Target, the ribonuclease VapC: MTAHPTQTGLLDTSTLIQLTRLDAATLPSHPSICTITLAELSVGPLVAGDEPTRAARQAHLQQAEADFDPIPFDAAAARAFGHMAASLRGSGRKPAARAYDALIAAVALAHDLPLYTANPKDFTGIDRLQVRPVLPADSQR

Starting nanobody: QLQLVESGGGLVQAGGSMRLSCAASRNIKFIPMGWHRQAPGKQRELVAKIKLSWPDYADSVKGRFTISRDNTKNTVYLQMNSLKVEDTAVYYCAAQESSGEWAYWGQGTQVTVSS

Folding the sequences together gives this model.
């Protein structure tokens, strides 16, 4: 009887904010985030239109800072982004739908990490990117 | 193997507060933890779940109960405020394995809310 192997993976931002509502079998056992997710979460409270929204977004930022040492978007990630963007253009494939998604994918590529997302279609056509779909849990899980 | 030990239960008047603790035998940082309860004659139900610092709640306890964890003590807490007689139950701490099953359970702690 052995422990389940460690599964390390990079979460996109939408996966992080839903973490407890997702099926544990579809999540990595050792999740990571990158500084692009931290940047994305940092905008939310500053641009909220009402206090309940601001408070919820501030809580998400605080939870992320409590739980993670984010992987930096460094020079290796920047070079991976360039290769990814050029490859997509040359093949006529769609880039990631949002700028943050493309930058998160670049970190996953640079660190050879699978990317866990509820929106796998946002990452189609990115060579060498390991995309792992996440699914909702039922109410008793 | 993971062992869970609950404490903090007892008798409380309606409208009162109580905090439950669940001590784990090893590091639980990446393990989803939950509080379940079973009232007399009813099925056990999940009332709160936490993964890392991200909580979720059953509708019946939202706004009244708060789940939290202290990873330096390998401990999960349930702060229960504005208690109702309907909250009377045995409360169980549980840990979820990678399959999504609640596989590790404490022995439970009784919470009794009197009117």
């Amino acid at each position: 009887m052995t422990a389940h192997p460690t599964q390390t993976g990079l979460l996109d931002t939408s996966t992080l904010i839903q973490l407890t509502r997702l099926d544990a079998a579809t999540l990595p056992s050792h999740p990571s985030i990158c500084t692009i997710t931290l940047a994305e979460l940092s905008v939310g409270p500053l641009v909220a239109g009402d206090e309940p929204t601001r408070a919820a977004r501030q809580a998400h930022l605080q939870q992320a800072e409590a739980d993670f040492d984010p992987i930096p978007f460094d020079a290796a990630a920047a070079r991976a982004f360039g290769h990814m963007a050029a490859s997509l253009r040359g093949s006529g494939r769609k880039p990631a739908a949002r700028a943050y998604d493309a930058l998160i994918a670049a970190v996953a590529l640079a660190h050879d990490l699978p990317l866990y997302t509820a929106n796998p279609k946002d990452f189609t056509g990115i060579d060498r990117l390991q995309v792992r779909p996440v699914l909702p849990a039922d109410s008793q899980r | 193997q993971l062992q869970l030990v609950e404490s903090g239960g007892g008798l409380v008047q309606a409208g009162g507060s109580m905090r439950l603790s669940c001590a784990a035998s090893r590091n639980i940082k990446f393990i989803p933890m939950g509080w379940h309860r079973q009232a007399p004659g009813k099925q056990r139900e999940l009332v709160a779940k936490i993964k890392l610092s991200w909580p979720d709640y059953a509708d019946s306890v939202k706004g009244r109960f708060t789940i939290s964890r202290d990873n330096t003590k390998n401990t999960v807490y349930l702060q229960m405020n504005s208690l109702k007689v309907e909250d009377t139950a045995v409360y169980y701490c549980a840990a979820q394995e990678s399959s999504g099953e609640w596989a590790y359970w404490g022995q439970g702690t009784q919470v009794t809310v009197s009117s």

Residues are numbered sequentially along each chain, and all changes are in the binder. The site on VapC spans two helical stretches, Leu16 to Ala25 and His60 to Asp67, along with loop residues including His30, Pro31 and Phe68, and the terminal Gln140 and Arg141. The binder's CDR2 lies against the helices, CDR1 meets the loop, and CDR3 reaches the target's Ala25 and tail. Every structure here is modeled, and every binding outcome is a prediction rather than a measurement.

## Trp54 to Phe

The prediction for Trp54 to Phe is a loss against the starting design, the initial reference. This CDR2 tryptophan touches target Leu16, Ile17, Leu19, His60, Gln63 and Ala64, and hydrogen-bonds to Asp67. Phenylalanine is smaller and lacks the indole NH, a plausible cause, although the mutant cannot be placed reliably.

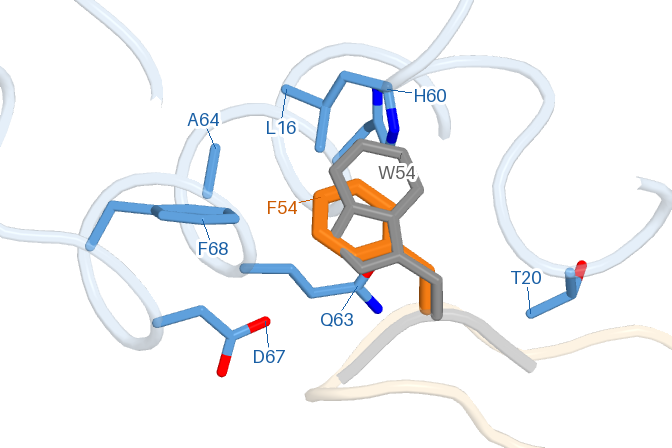
Trp54 to Phe, with the old side chain gray, the new one orange, and target residues including Leu16, His60 and Asp67 blue. The close-ups each come from a single predicted structure, whose polar contacts are dashed; some don't hold up in repeat predictions, and the text doesn't count them.

## Phe30 to Tyr, Trp54 to Phe

With Phe30 to Tyr and Trp54 to Phe, the binder is expected to bind far less avidly. Phe30, in CDR1, rests against target His30 and Pro31. Its added hydroxyl seems to deepen the loss in this pairing, but the geometry is uncertain and says little about tyrosine with Trp54 intact.

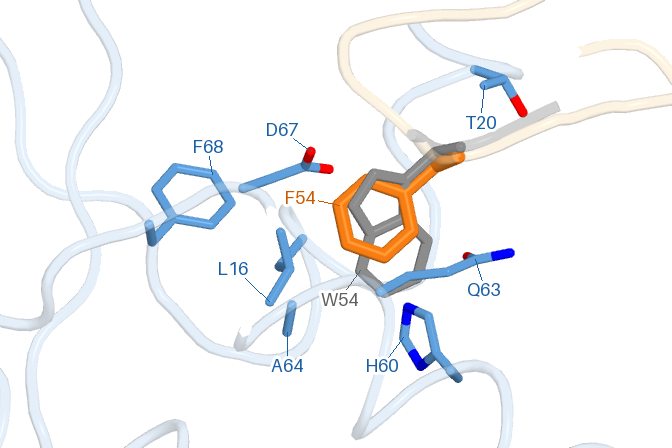
The Trp54 to Phe change in this mutant, beside target Leu16, His60 and Asp67.

## Pro32 to Leu

Pro32 to Leu gives a large gain in predicted affinity. The CDR1 proline has no lasting contact, whereas leucine reaches target Thr20. Added nonpolar packing, or release from proline's backbone constraint, may outweigh the hydrogen bonds that binder Leu46 and Trp102 lose to target Gln140. This mutant becomes the reference.

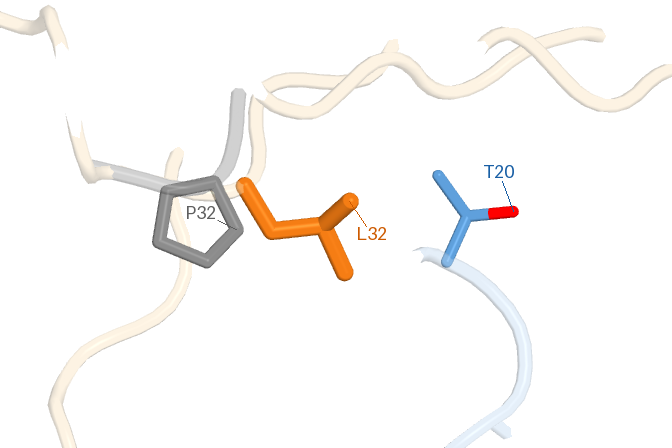
Pro32 to Leu, beside target Thr20.

## Ser99 to Arg

For Ser99 to Arg, computed affinity falls far below the reference. Both side chains only graze target Asp23 and Ala25, so local contacts do not explain it. Elsewhere, binder Glu101 and Lys49 lose their salt bridge and hydrogen bond, respectively, to target Arg141, suggesting that a bulky cation in CDR3 unsettles the tail.

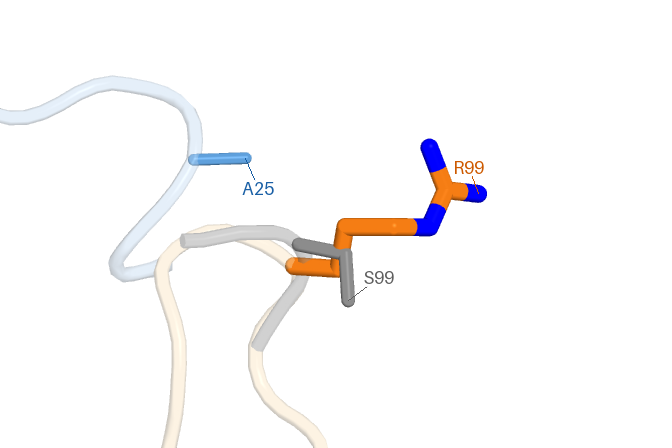
Ser99 to Arg, near target Ala25.

## Ser53 to Ala

The modeled result for Ser53 to Ala is a large loss. The CDR2 serine sits against target Gln63 and hydrogen-bonds to Asp67 through both backbone and side chain. No dependable pose emerges for alanine, but the missing hydroxyl is the likely cost.

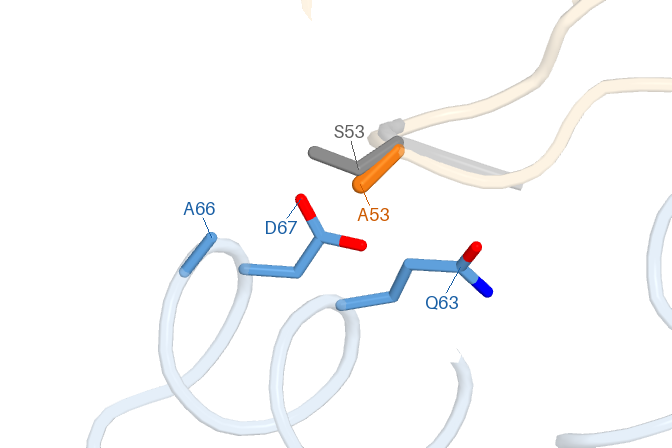
Ser53 to Ala, laid onto the earlier design's pose beside target Gln63, Ala66 and Asp67.

## Phe30 to Ser

With Phe30 to Ser, the binder is predicted to hold VapC much more weakly. The mutant's placement is unresolved, but a small polar group probably cannot replace the aromatic face lying against the rings of target His30 and Pro31.

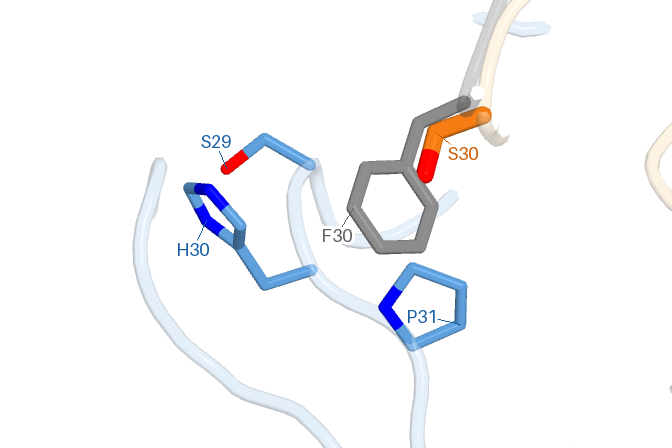
Phe30 to Ser, beside target Ser29, His30 and Pro31.

## Phe30 to Ser, Leu32 to Asn

Combining Phe30 to Ser with Leu32 to Asn brings a large loss of predicted affinity. The nonpolar CDR1 residues facing target His30, Pro31 and Thr20 both turn polar, and no trustworthy complex results. Ser30 is already costly alone, so the share due to Asn32 is unknown.

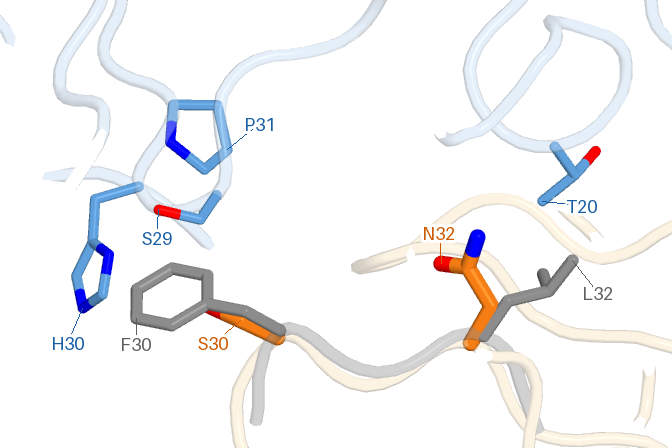
Phe30 to Ser and Leu32 to Asn, laid onto the earlier design's pose near target Thr20, His30 and Pro31.

## Lys51 to Leu, Trp54 to Tyr

For Lys51 to Leu with Trp54 to Tyr, expected affinity drops steeply. In the reference, Lys51 leans on target Leu19, which Trp54 also touches. Leucine removes charge and reach, while tyrosine offers a smaller ring with a differently placed donor. Either could be responsible, and their new contacts are uncertain.

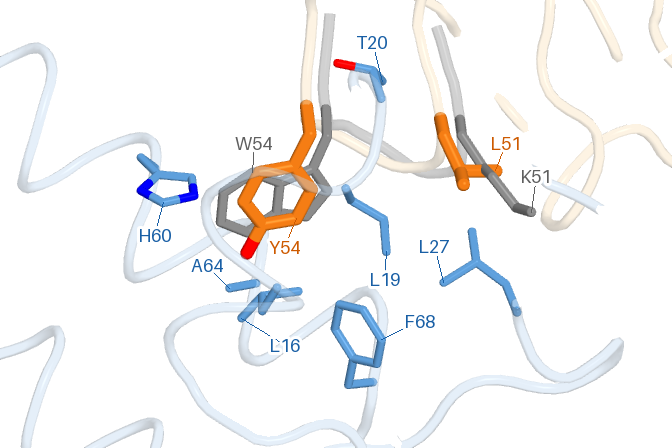
Lys51 to Leu and Trp54 to Tyr, among target Leu16, Leu19, His60 and Phe68.

## Leu52 to Val

The prediction for Leu52 to Val is a large loss. This CDR2 leucine fits against target Asp67 and Phe68. Valine is also hydrophobic, but is shorter and branches nearer the backbone, so reach and shape may matter. There is no reliable pose to confirm this.

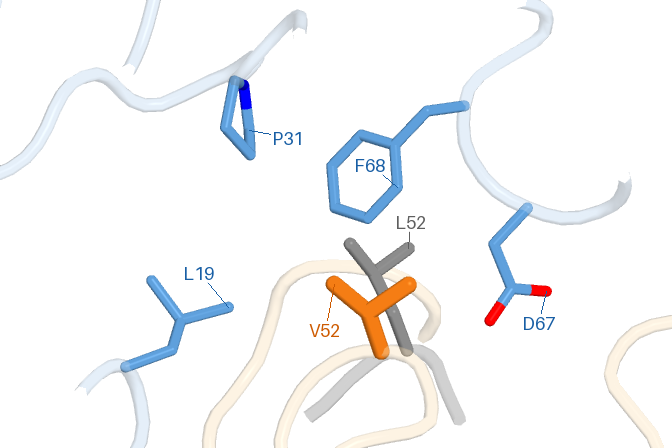
Leu52 to Val, near target Leu19, Pro31, Asp67 and Phe68.

## Trp54 to Leu

With Trp54 to Leu, modeled binding is far weaker. The mutant finds no well-defined position on VapC. As with phenylalanine, hydrophobicity alone seems a poor substitute for an indole that spans both helices and donates a hydrogen bond to target Asp67.

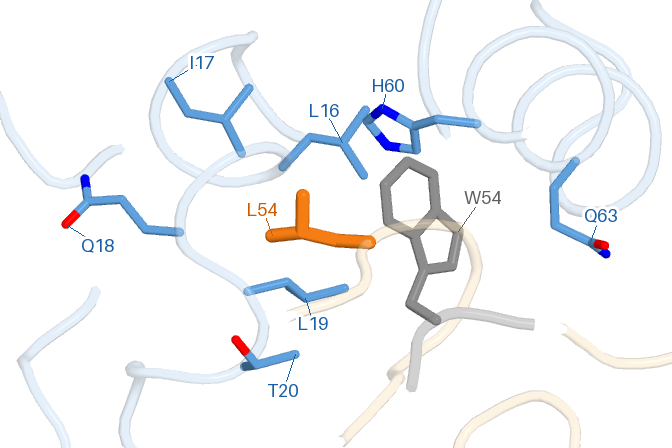
Trp54 to Leu, among target Leu16, Ile17, Leu19, His60 and Gln63.

## Phe30 to Tyr, Glu97 to Asp

Phe30 to Tyr with Glu97 to Asp yields a gain in predicted affinity. Tyrosine keeps the ring contact with target His30 and Pro31, and the shorter CDR3 acid still only brushes target Ala24. Binder Trp102 regains its hydrogen bond to the backbone of target Gln140, while binder Ser98 loses its backbone bond to target Ala25. Neither change can be credited alone, and both join Leu32 in the new reference.

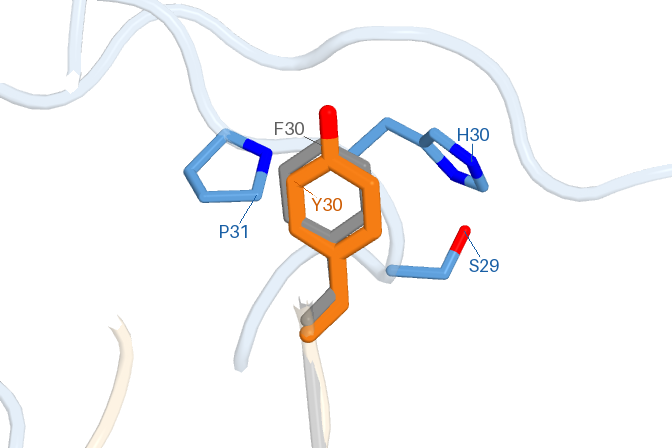
Phe30 to Tyr, beside target Ser29, His30 and Pro31.

## Tyr30 to Asn, Trp102 to Leu

For Tyr30 to Asn with Trp102 to Leu, computed affinity falls sharply. Asparagine merely skims target Ser29 and Pro31, and leucine in CDR3 gives up tryptophan's hold on target Gln140 and Arg141. Losing aromatic surface at either place could account for the drop.

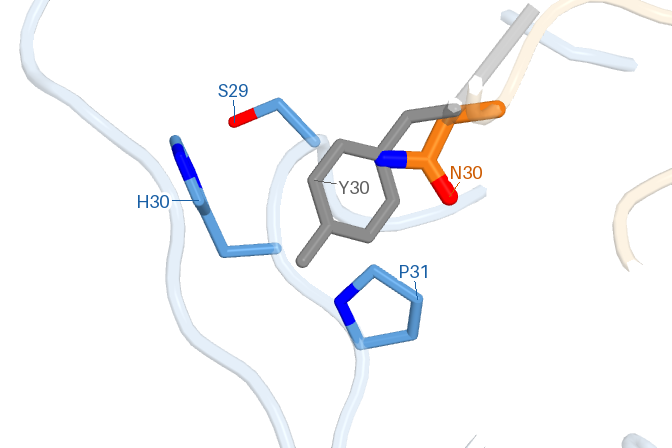
Tyr30 to Asn, near target Ser29, His30 and Pro31.

## Pro55 to Leu

The modeled outcome of Pro55 to Leu is a large loss. Proline has only glancing contact with target Thr20 and Gln63, and leucine with Thr20. Yet binder Lys49 and Trp102 both stop packing against target Arg141, and Trp102 loses its bond to target Gln140. The proline may act indirectly, by holding CDR2 in shape.

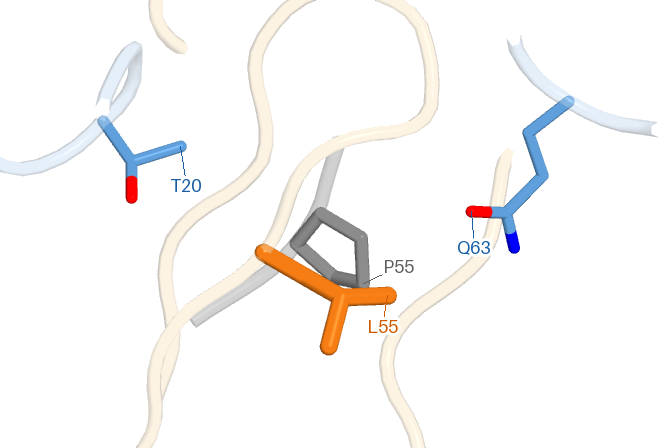
Pro55 to Leu, near target Thr20 and Gln63.

## Trp54 to Met, Trp102 to Gln

With Trp54 to Met and Trp102 to Gln, the binder is expected to bind much less tightly. Methionine still touches target Leu16, Ile17, Leu19 and His60, but loses Gln63, Ala64 and the Asp67 hydrogen bond. Glutamine makes no stable contact, and binder Lys49 and Gly100 release target Arg141. Both regions probably contribute.

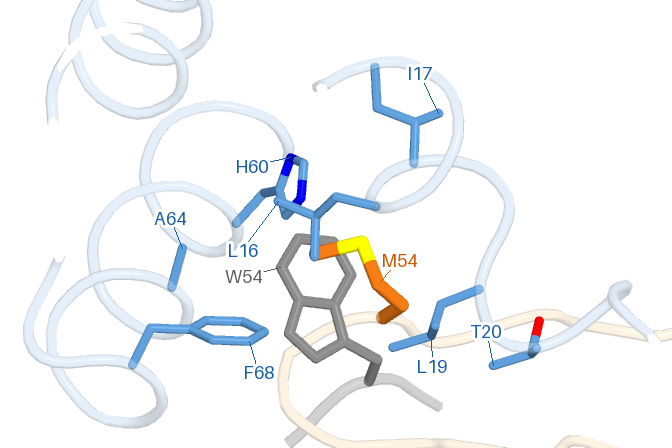
Trp54 to Met, among target Leu16, Ile17, Leu19 and His60.

## Lys49 to Ser, Asp56 to Gln

Lys49 to Ser with Asp56 to Gln, both in CDR2, produces a large loss of predicted affinity. Serine loses lysine's hydrogen bonds to the backbones of target Thr20 and Arg141, and neutral glutamine reduces a salt bridge with target Arg21 to a hydrogen bond. Binder Gly100 and Trp102 also lose bonds to the tail. Both charges plausibly help, though neither is tested alone.

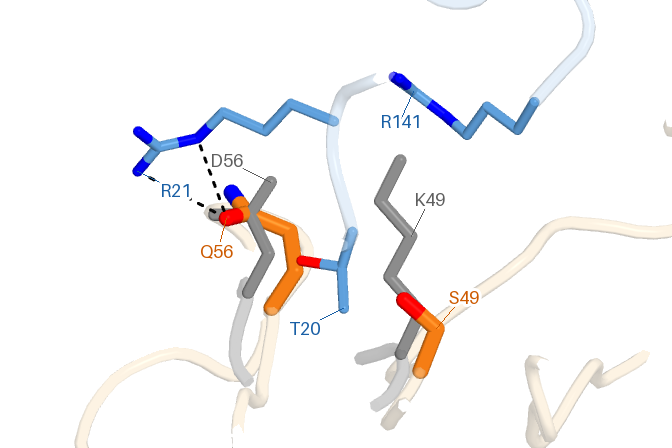
Lys49 to Ser and Asp56 to Gln, beside target Thr20, Arg21 and Arg141.

## Gln96 to Val

For Gln96 to Val, predicted affinity falls relative to the reference. The CDR3 glutamine lightly touches target Ala24 and Arg141, and valine only Ala24. Such marginal contacts offer no clear explanation.

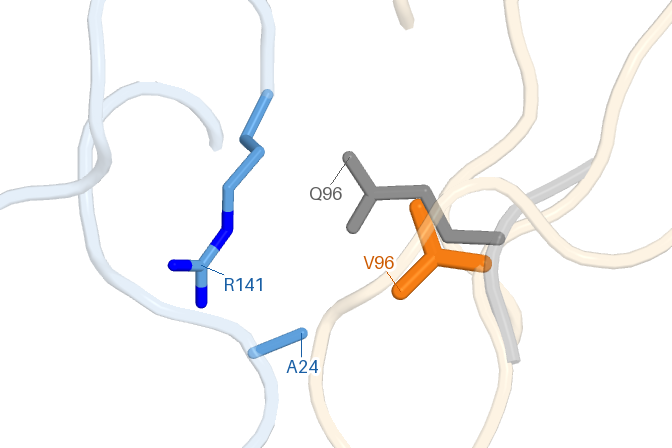
Gln96 to Val, near target Ala24 and Arg141.

## Overall ranking and preferences

The best design carries Pro32 to Leu, Phe30 to Tyr and Glu97 to Asp. Its interface is confidently modeled, and its predicted binding is far better than the start's.

Its sequence: QLQLVESGGGLVQAGGSMRLSCAASRNIKYILMGWHRQAPGKQRELVAKIKLSWPDYADSVKGRFTISRDNTKNTVYLQMNSLKVEDTAVYYCAAQDSSGEWAYWGQGTQVTVSS

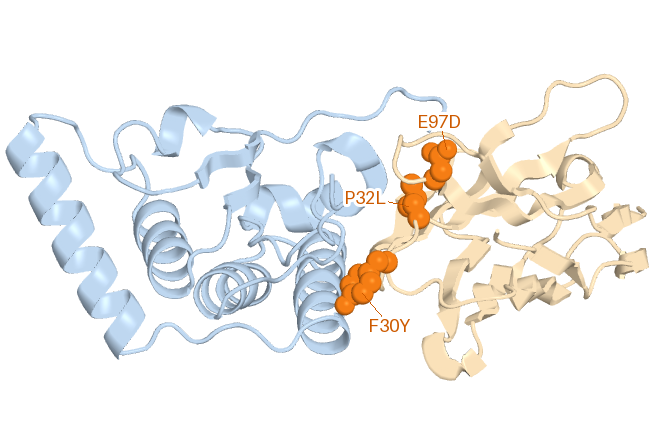
The whole final complex, with VapC pale blue, the binder pale orange, and side chains that differ from the start as orange spheres.

The predictions favor an intact CDR2 core: Trp54 spanning the target's helices, the Ser53 hydroxyl bonding to target Asp67, Leu52 reaching target Phe68, and Pro55 alongside. In CDR1 they favor an aromatic ring at position 30 against target His30 and Pro31, and leucine at 32 against target Thr20. On evidence from paired changes, they also favor Lys49 and Trp102 at the target's tail, and Asp56 opposite target Arg21.

They disfavor smaller substitutes for Trp54, even aromatic ones, as well as small polar residues at 30, valine at 52 or 96, and arginine at 99. Positions that hardly meet VapC also deserve care, since changes at 55 and 99 come with large predicted losses and a looser hold on the tail.